# Editing an antibody Fv against a Corynebacterium CHY-type domain

This site asks a binder to cover nonpolar helical side chains and a loop tryptophan while finding hydrogen-bond partners for the histidines and backbone groups among them. Acidic residues add charge to the problem. The target is a CHY-type domain-containing protein from Corynebacterium. All structures and binding outcomes here are computed, not measured in a laboratory.

Target sequence: MKIRGAIDAEGRCKHWHSPLDVVANKCANCGEYFACALCHAELTDHEFGPMLVDAPAALCGSCDLEMDYRLYSSVEACPQCGHMFNPGCSAHAGIYFQVTS

Starting Fv: VH: QVQLQQWGAGLLKPSETLSLTCAVYGGSLDHYQWSWIRQPPGKGLEWIGEITPSGSTNYNPSLKSRVTMSVDTSKNQFSLKVSSVTAADTAVYFCARILSSFYKLDVWGKGTTVTVSS VL: QSVLTQPPSASGTPGQRVSISCSGSSSFGGKWEVWWYQQLPGTAPKLLIFFNKHRPSGVPDRFSGSKSGTSASLAISGLRSEDEADYYCAARLLKENITVFGTGTKVTVL

Folding the sequences together gives this model.
Amino acid sequence: MKIRGAIDAEGRCKHWHSPLDVVANKCANCGEYFACALCHAELTDHEFGPMLVDAPAALCGSCDLEMDYRLYSSVEACPQCGHMFNPGCSAHAGIYFQVTS
Amino acid sequence: QVQLQQWGAGLLKPSETLSLTCAVYGGSLDHYQWSWIRQPPGKGLEWIGEITPSGSTNYNPSLKSRVTMSVDTSKNQFSLKVSSVTAADTAVYFCARILSSFYKLDVWGKGTTVTVSS
Amino acid sequence: QSVLTQPPSASGTPGQRVSISCSGSSSFGGKWEVWWYQQLPGTAPKLLIFFNKHRPSGVPDRFSGSKSGTSASLAISGLRSEDEADYYCAARLLKENITVFGTGTKVTVL
Repeated sequence: MKIRGAIDAEGRCKHWHSPLDVVANKCANCGEYFACALCHAELTDHEFGPMLVDAPAALCGSCDLEMDYRLYSSVEACPQCGHMFNPGCSAHAGIYFQVTS
Repeated sequence: QVQLQQWGAGLLKPSETLSLTCAVYGGSLDHYQWSWIRQPPGKGLEWIGEITPSGSTNYNPSLKSRVTMSVDTSKNQFSLKVSSVTAADTAVYFCARILSSFYKLDVWGKGTTVTVSS
Repeated sequence: QSVLTQPPSASGTPGQRVSISCSGSSSFGGKWEVWWYQQLPGTAPKLLIFFNKHRPSGVPDRFSGSKSGTSASLAISGLRSEDEADYYCAARLLKENITVFGTGTKVTVL
């Protein structure tokens, strides 16, 4: 799975690259995965488009599992490969998915 | 709840090395990235740089030749050194947490005043 | 030289709307995103707005941010006496991966 802005095979980028930073998010406006929102802003000329909550749009860069909002927001590690996720990234799922307030 | 406590020598002579430490309480240094920002008296904020828990650094280009940041994961601390100080390095120095890839500087230390004598 | 310019001051009476501009210099050639910080006298800065327009939890919705081209703006609606503070924008230069703080704006509530 191609992750735009990644500097390694697992989806870390120059803006955010701790060992746990392996989750990429899909933009609804272009359909591509990005390592982070800053990567999207650097590489595109459109705003990041949040995905519907039932769309598979969070990607584990370690094993390529795609997750919808409910699955992604409920786990601390990839349910397929066990790679730990950065707990800070899941706090912003409301930016990546159309979560109603 | 994450809290930052910072300390270091407050009075320096020209050409000395500024050394500051920031301790992380109520959270792990390993989960976030960490920054130093300074504010000269009566002036605005200046970003110094940031460091990851693995020790990868990113510095303000205007300061890069004189700045070194480090982490000590066993003490849950990170540090700043600025070599060859002059009066222009007189400022309040803040440490801060970078919460996420959205670059949120959401928790700040209270500041350490550093004065470089003329 | 990347310079991020703000007006040195702004003022309003309680209940008014105050806007603060944040403009990149002509040497700001690349893409950038903006953050806003409030600094009360004698304290560390506090994050108000991140990534142009998003508010952290606990920041009132009377603070709003926007960005267009080389200019960004913070608006404070329903101005209150406790909003009297210094306000800084900060640009993250995306290609260079560096942060530049604005020159700062002192907001006075009359």

Numbering is sequential along each chain. H: and L: mark the binder's heavy and light chains, and target residues have no prefix. Each candidate is compared with the parent sequence, the best design so far.

## H:S56->Q + L:F51->W

H:S56 in CDR-H2 hydrogen-bonds to H17, and L:F51 in CDR-L2 covers helical A37 and L38. In silico, affinity falls far below that of the parent sequence. No reliable pose emerges. Either larger side chain may crowd its site, and both edits are dropped.

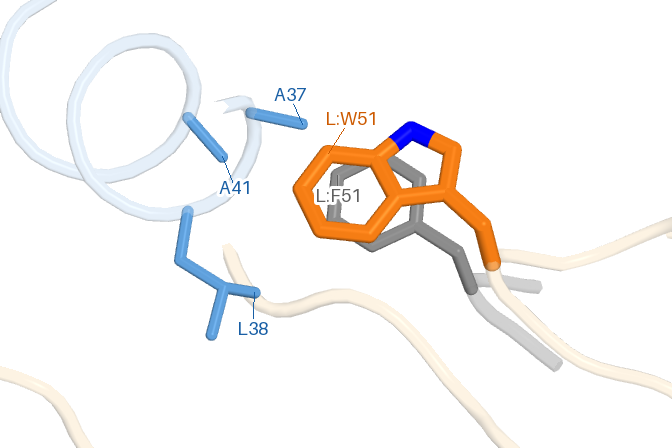
L:F51->W is overlaid on the parent pose near A37, L38 and A41, with the old side chain gray, the new one orange and target residues blue. Here and below, any dashes link polar atoms that lie close in one sampled model; a bond that most other predictions lack is treated as absent in the text.

## H:S100->P

H:S100 in CDR-H3 hydrogen-bonds to H92. Benchmarked against the parent sequence, this candidate ranks far lower for predicted binding. Its pose is uncertain. Proline removes a hydroxyl and a backbone NH and restricts the loop, changes this parent may not accommodate. Serine stays.

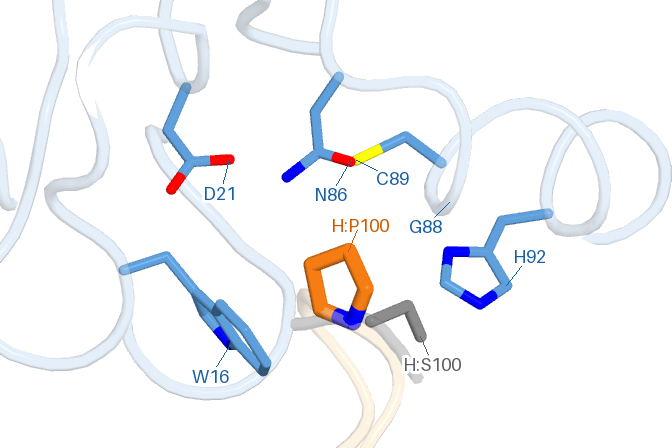
H:S100->P is shown with target W16, C89 and H92.

## H:T52->E + H:S101->D

H:T52 in CDR-H2 rests against H17, and H:S101 in CDR-H3 against W16. The predicted affinity class is improved, and both edits enter the parent sequence.

H:E52 adds a hydrogen bond to its H17 contact. H:D101 touches W16 and C36 and hydrogen-bonds to Y96 and the A37 backbone. Elsewhere, H:Q33 gains a bond to the H15 backbone, while CDR-L3 loses backbone bonds to K14 and H15. The carboxylates plausibly reach donors that the shorter hydroxyl side chains miss, though this pair cannot divide the credit.

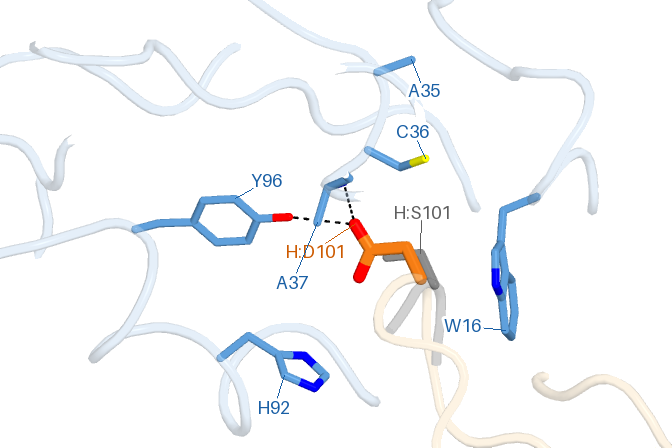
H:S101->D is shown with target W16, C36, A37 and Y96.

## H:F102->Q + L:K31->F

H:F102 in CDR-H3 sits among A37, H92, I95 and Y96. L:K31 in CDR-L1 hydrogen-bonds to the E42 and T44 backbones. With these edits, the modelled binder appears to hold the target far less tightly. It cannot be placed reliably and is set aside. Putting an amide in a largely nonpolar patch and a phenyl ring beside backbone carbonyls may mismatch both sites.

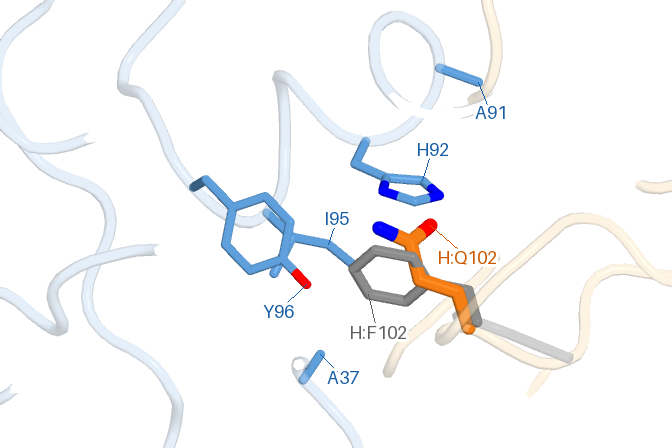
H:F102->Q is shown with target A37, H92, I95 and Y96.

## H:Q33->L + H:E52->K

H:Q33 in CDR-H1 touches W16 and bonds to the H15 backbone, while H:E52 bonds to H17. In predicted binding, the advantage goes to the parent sequence by a wide margin. No dependable pose results. Leucine's side chain cannot hydrogen-bond, and lysine replaces an acceptor with a charged donor, so either could loosen the hold on this target loop.

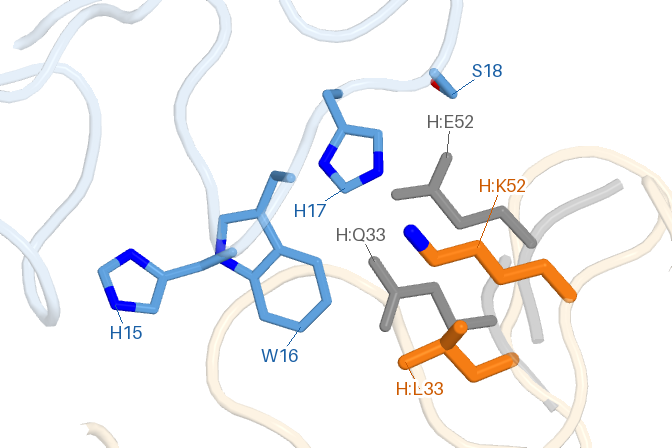
H:Q33->L + H:E52->K is shown with target H15, W16, H17 and S18.

## L:E33->I + L:H54->Y

L:E33 in CDR-L1 contacts A41, and L:H54 in CDR-L2 contacts I95. Under these edits, interaction with the target is expected to be essentially unaffected. L:I33 still meets A41, while L:Y54 has no lasting target contact. H:Y32 gains contacts with P87 and G88, and H:D101 loses its Y96 bond. Both edited positions seem tolerant, although opposing effects could cancel. Neither edit is kept.

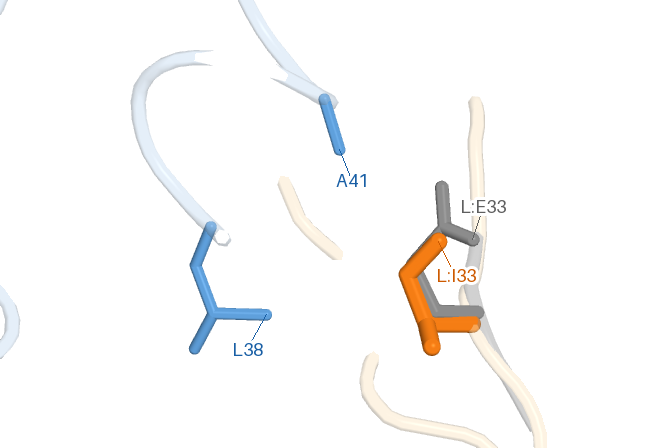
L:E33->I is shown with target L38 and A41.

## H:F102->G + L:L94->D

H:F102 bridges A37, H92, I95 and Y96, while L:L94 in CDR-L3 leans on A41 and E42. Computed affinity declines steeply, so the parent sequence stands. The pose is unresolved. Glycine removes the aromatic ring entirely, and aspartate brings negative charge toward E42, so either could account for the loss.

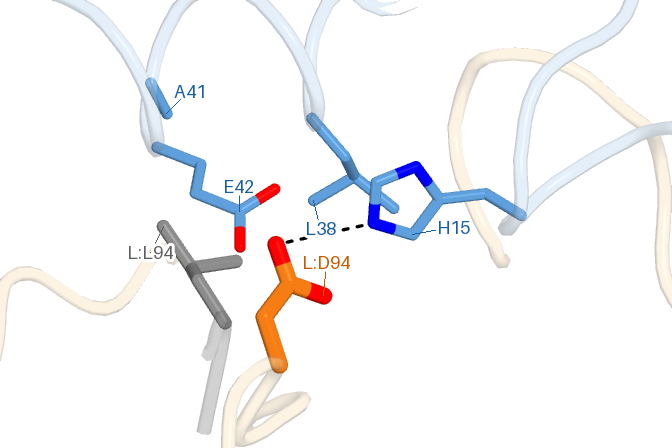
L:L94->D is shown with target H15, L38, A41 and E42.

## H:D101->S + L:F51->H

H:D101 bonds to Y96 and the A37 backbone, and L:F51 covers A37, L38 and A41. Against the parent sequence, the candidate ranks much lower for predicted binding and is discarded. It has no trustworthy pose. Shortening the acceptor and making the ring more polar may both weaken the grip around A37.

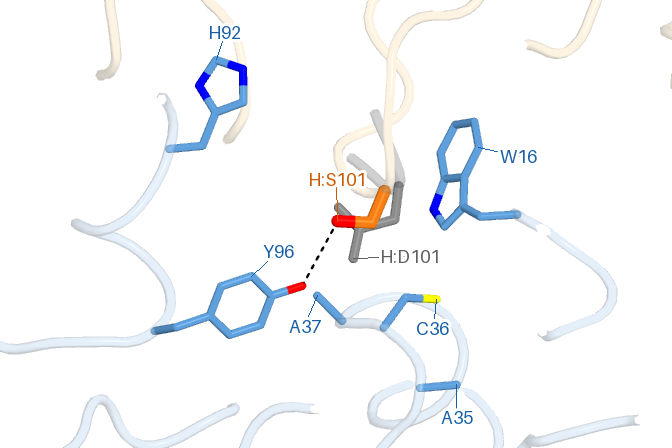
H:D101->S is shown with target W16, C36, A37 and Y96.

## H:K104->E

H:K104 in CDR-H3 lies against H92. The computed affinity class is about unaltered, and lysine stays. H:E104 keeps the contact and hydrogen-bonds to H92. H:Y103 gains contacts with W16 and L38, while H:D101 loses its Y96 bond. Histidine can donate or accept hydrogen bonds, which may explain why either charge is tolerated.

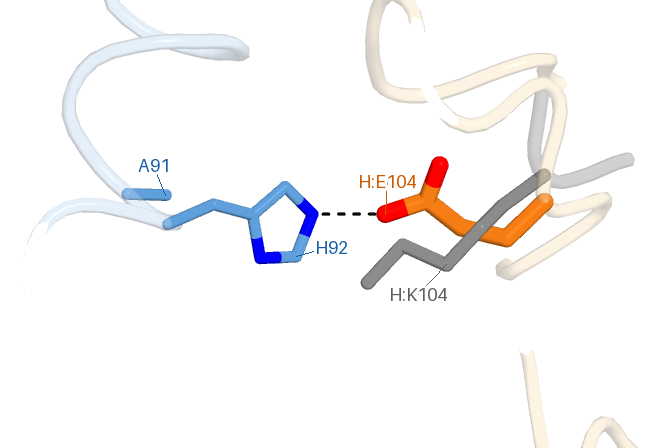
H:K104->E is shown with target A91 and H92.

## H:E52->D + L:L94->D

H:E52 hydrogen-bonds to H17, and L:L94 touches A41 and E42. With both changed to aspartate, the binder is predicted to bind far less tightly, and neither edit is retained. No clear pose is found. The shorter heavy-chain acid may fall short of H17, or E42 may repel L:D94.

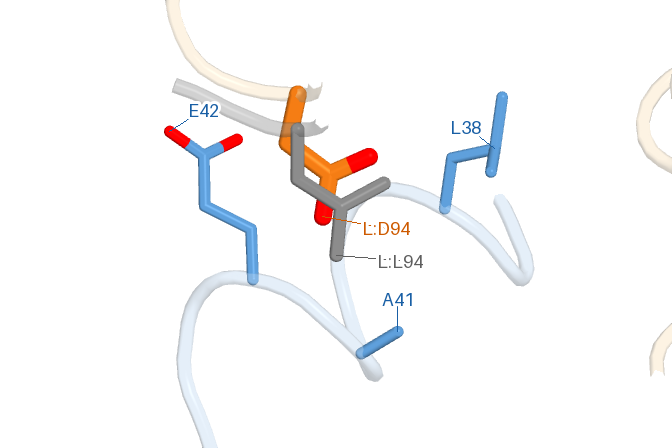
L:L94->D is shown with target L38, A41 and E42.

## H:H31->L + L:K31->N

H:H31 in CDR-H1 touches L20 and P87 and bonds to N86 through its own backbone. L:K31 bonds to the E42 and T44 backbones. The modelled binding comparison gives the parent sequence a large advantage. The candidate's placement is uncertain. Asparagine lacks lysine's reach and charge, and leucine may fit poorly where a flat ring sits, but the effects cannot be separated.

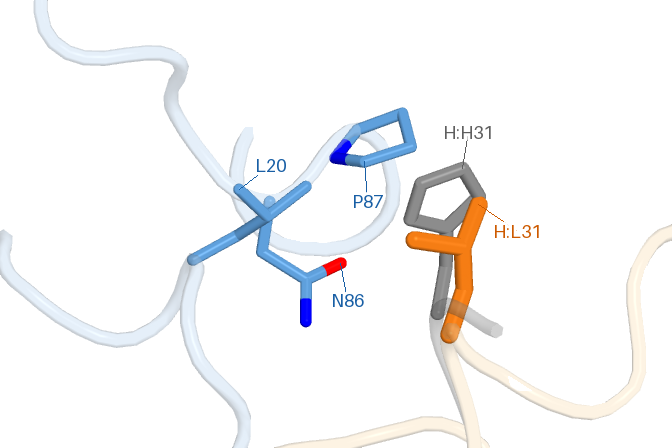
H:H31->L is shown with target L20, N86 and P87.

## H:D101->S

H:D101 contacts W16 and C36 and bonds to Y96 and the A37 backbone. Under this single edit, interaction with the target is expected to be disfavoured. Serine keeps the W16 and C36 contacts but loses both hydrogen bonds, suggesting that the carboxylate contributes in its own right. Aspartate stays. The decline is milder than with L:F51->H included, implying that the light-chain edit carries an additional cost.

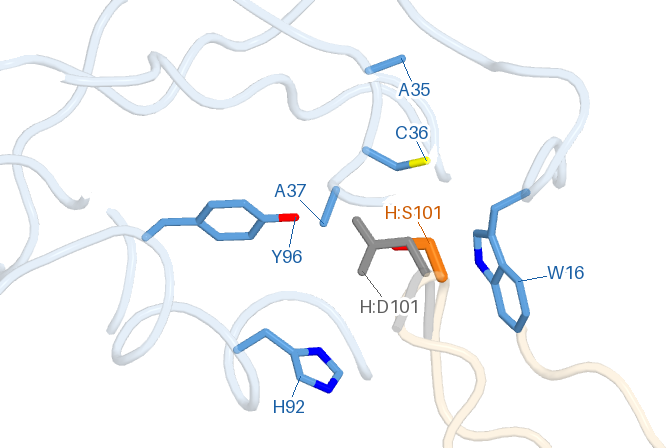
H:D101->S is shown with target W16, C36, A37, H92 and Y96.

## H:S100->A + L:K31->H

H:S100 hydrogen-bonds to H92 and, through its backbone, to W16. L:K31 engages the E42 and T44 backbones. In silico, affinity drops sharply relative to the parent sequence, which is retained. No reliable complex is obtained. The missing hydroxyl may matter, as may histidine's shorter reach and mostly neutral state beside an acidic patch.

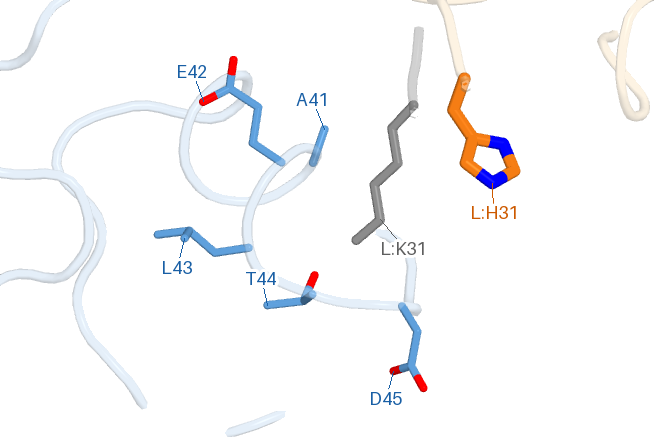
L:K31->H is shown with target E42, T44 and D45.

## H:L99->V

H:L99 in CDR-H3 only grazes W16 and G88. Benchmarked against the parent sequence, the candidate ranks higher for predicted binding and replaces it. H:V99 settles against G88, H:D101 gains close contact with C89 and Y96, and H:Y103 meets W16. The smaller, β-branched side chain probably helps the whole loop seat more closely.

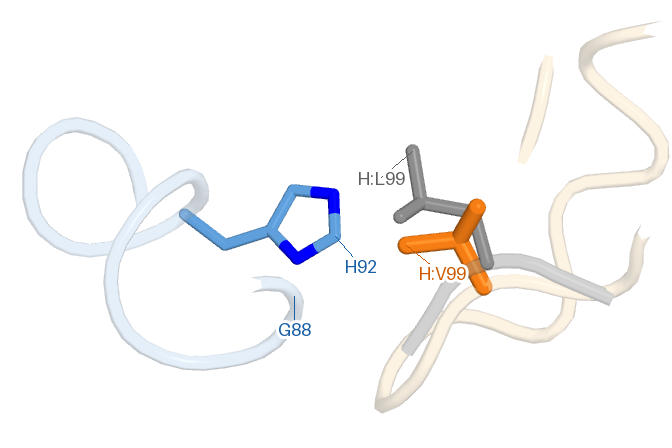
H:L99->V is shown with target G88 and H92.

## H:S100->P + L:E33->V

H:S100 now touches W16 and bonds to H92 through its backbone, while L:E33 contacts A41. The predicted affinity class is improved, and both edits are carried forward.

H:P100 keeps serine's contacts and adds C89, whereas L:V33 scarcely reaches A41. H:D101 gains backbone bonds to W16 and H92 and a bond to the A37 backbone, though it loses packing against W16 and C89. Proline alone is strongly unfavourable in the starting design. Here the H92 bond no longer uses serine's hydroxyl, so proline may stiffen an already suitable loop. A contribution from L:E33->V, which removes an acid near an acidic surface, is also possible.

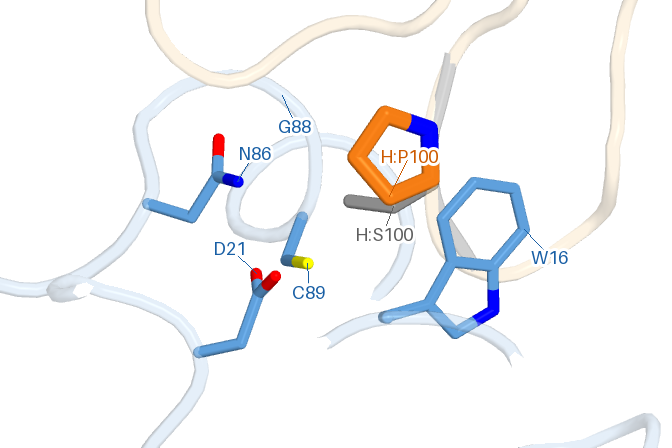
H:S100->P is shown with target W16, N86, G88 and C89.

## The resulting design

The best design carries H:T52->E + H:L99->V + H:S100->P + H:S101->D + L:E33->V. It ranks far above the start for predicted binding, with a confidently modelled interface.

Final Fv: VH: QVQLQQWGAGLLKPSETLSLTCAVYGGSLDHYQWSWIRQPPGKGLEWIGEIEPSGSTNYNPSLKSRVTMSVDTSKNQFSLKVSSVTAADTAVYFCARIVPDFYKLDVWGKGTTVTVSS VL: QSVLTQPPSASGTPGQRVSISCSGSSSFGGKWVVWWYQQLPGTAPKLLIFFNKHRPSGVPDRFSGSKSGTSASLAISGLRSEDEADYYCAARLLKENITVFGTGTKVTVL

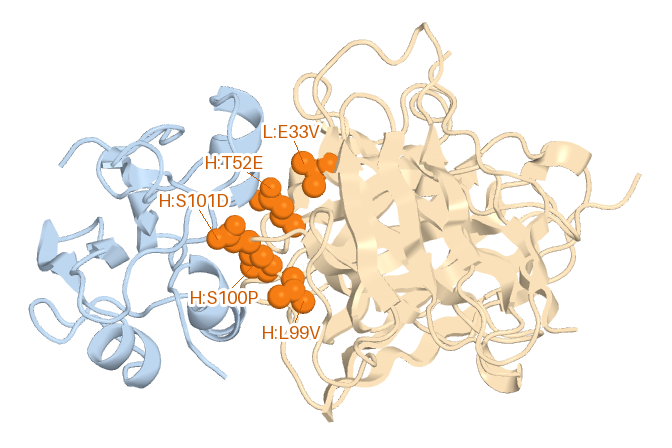
The final complex shows the target in pale blue and the binder in pale orange, with side chains that differ from the start as orange spheres.

## What this target wants

The predictions favour a CDR-H3 fitted closely among W16, A37 and the helical residues from G88 to Y96. Single edits support compact valine at H:99 and a hydrogen-bonding aspartate at H:101. Proline at H:100 is favoured only alongside the other retained edits.

Paired edits give less direct support for keeping aromatic H:F102 and L:F51 on the helical surfaces, nonpolar L:L94 beside A41, and long, cationic L:K31 at the E42 and T44 backbones. They likewise favour H:Q33 and H:E52 as hydrogen-bond partners for the H15 backbone and H17. H:104 accepts lysine or glutamate, and L:33 and L:54 appear permissive.

The predictions argue against stripping the ring from H:F102, placing an acid at L:94, replacing L:K31, or trading the H:D101 carboxylate for a hydroxyl.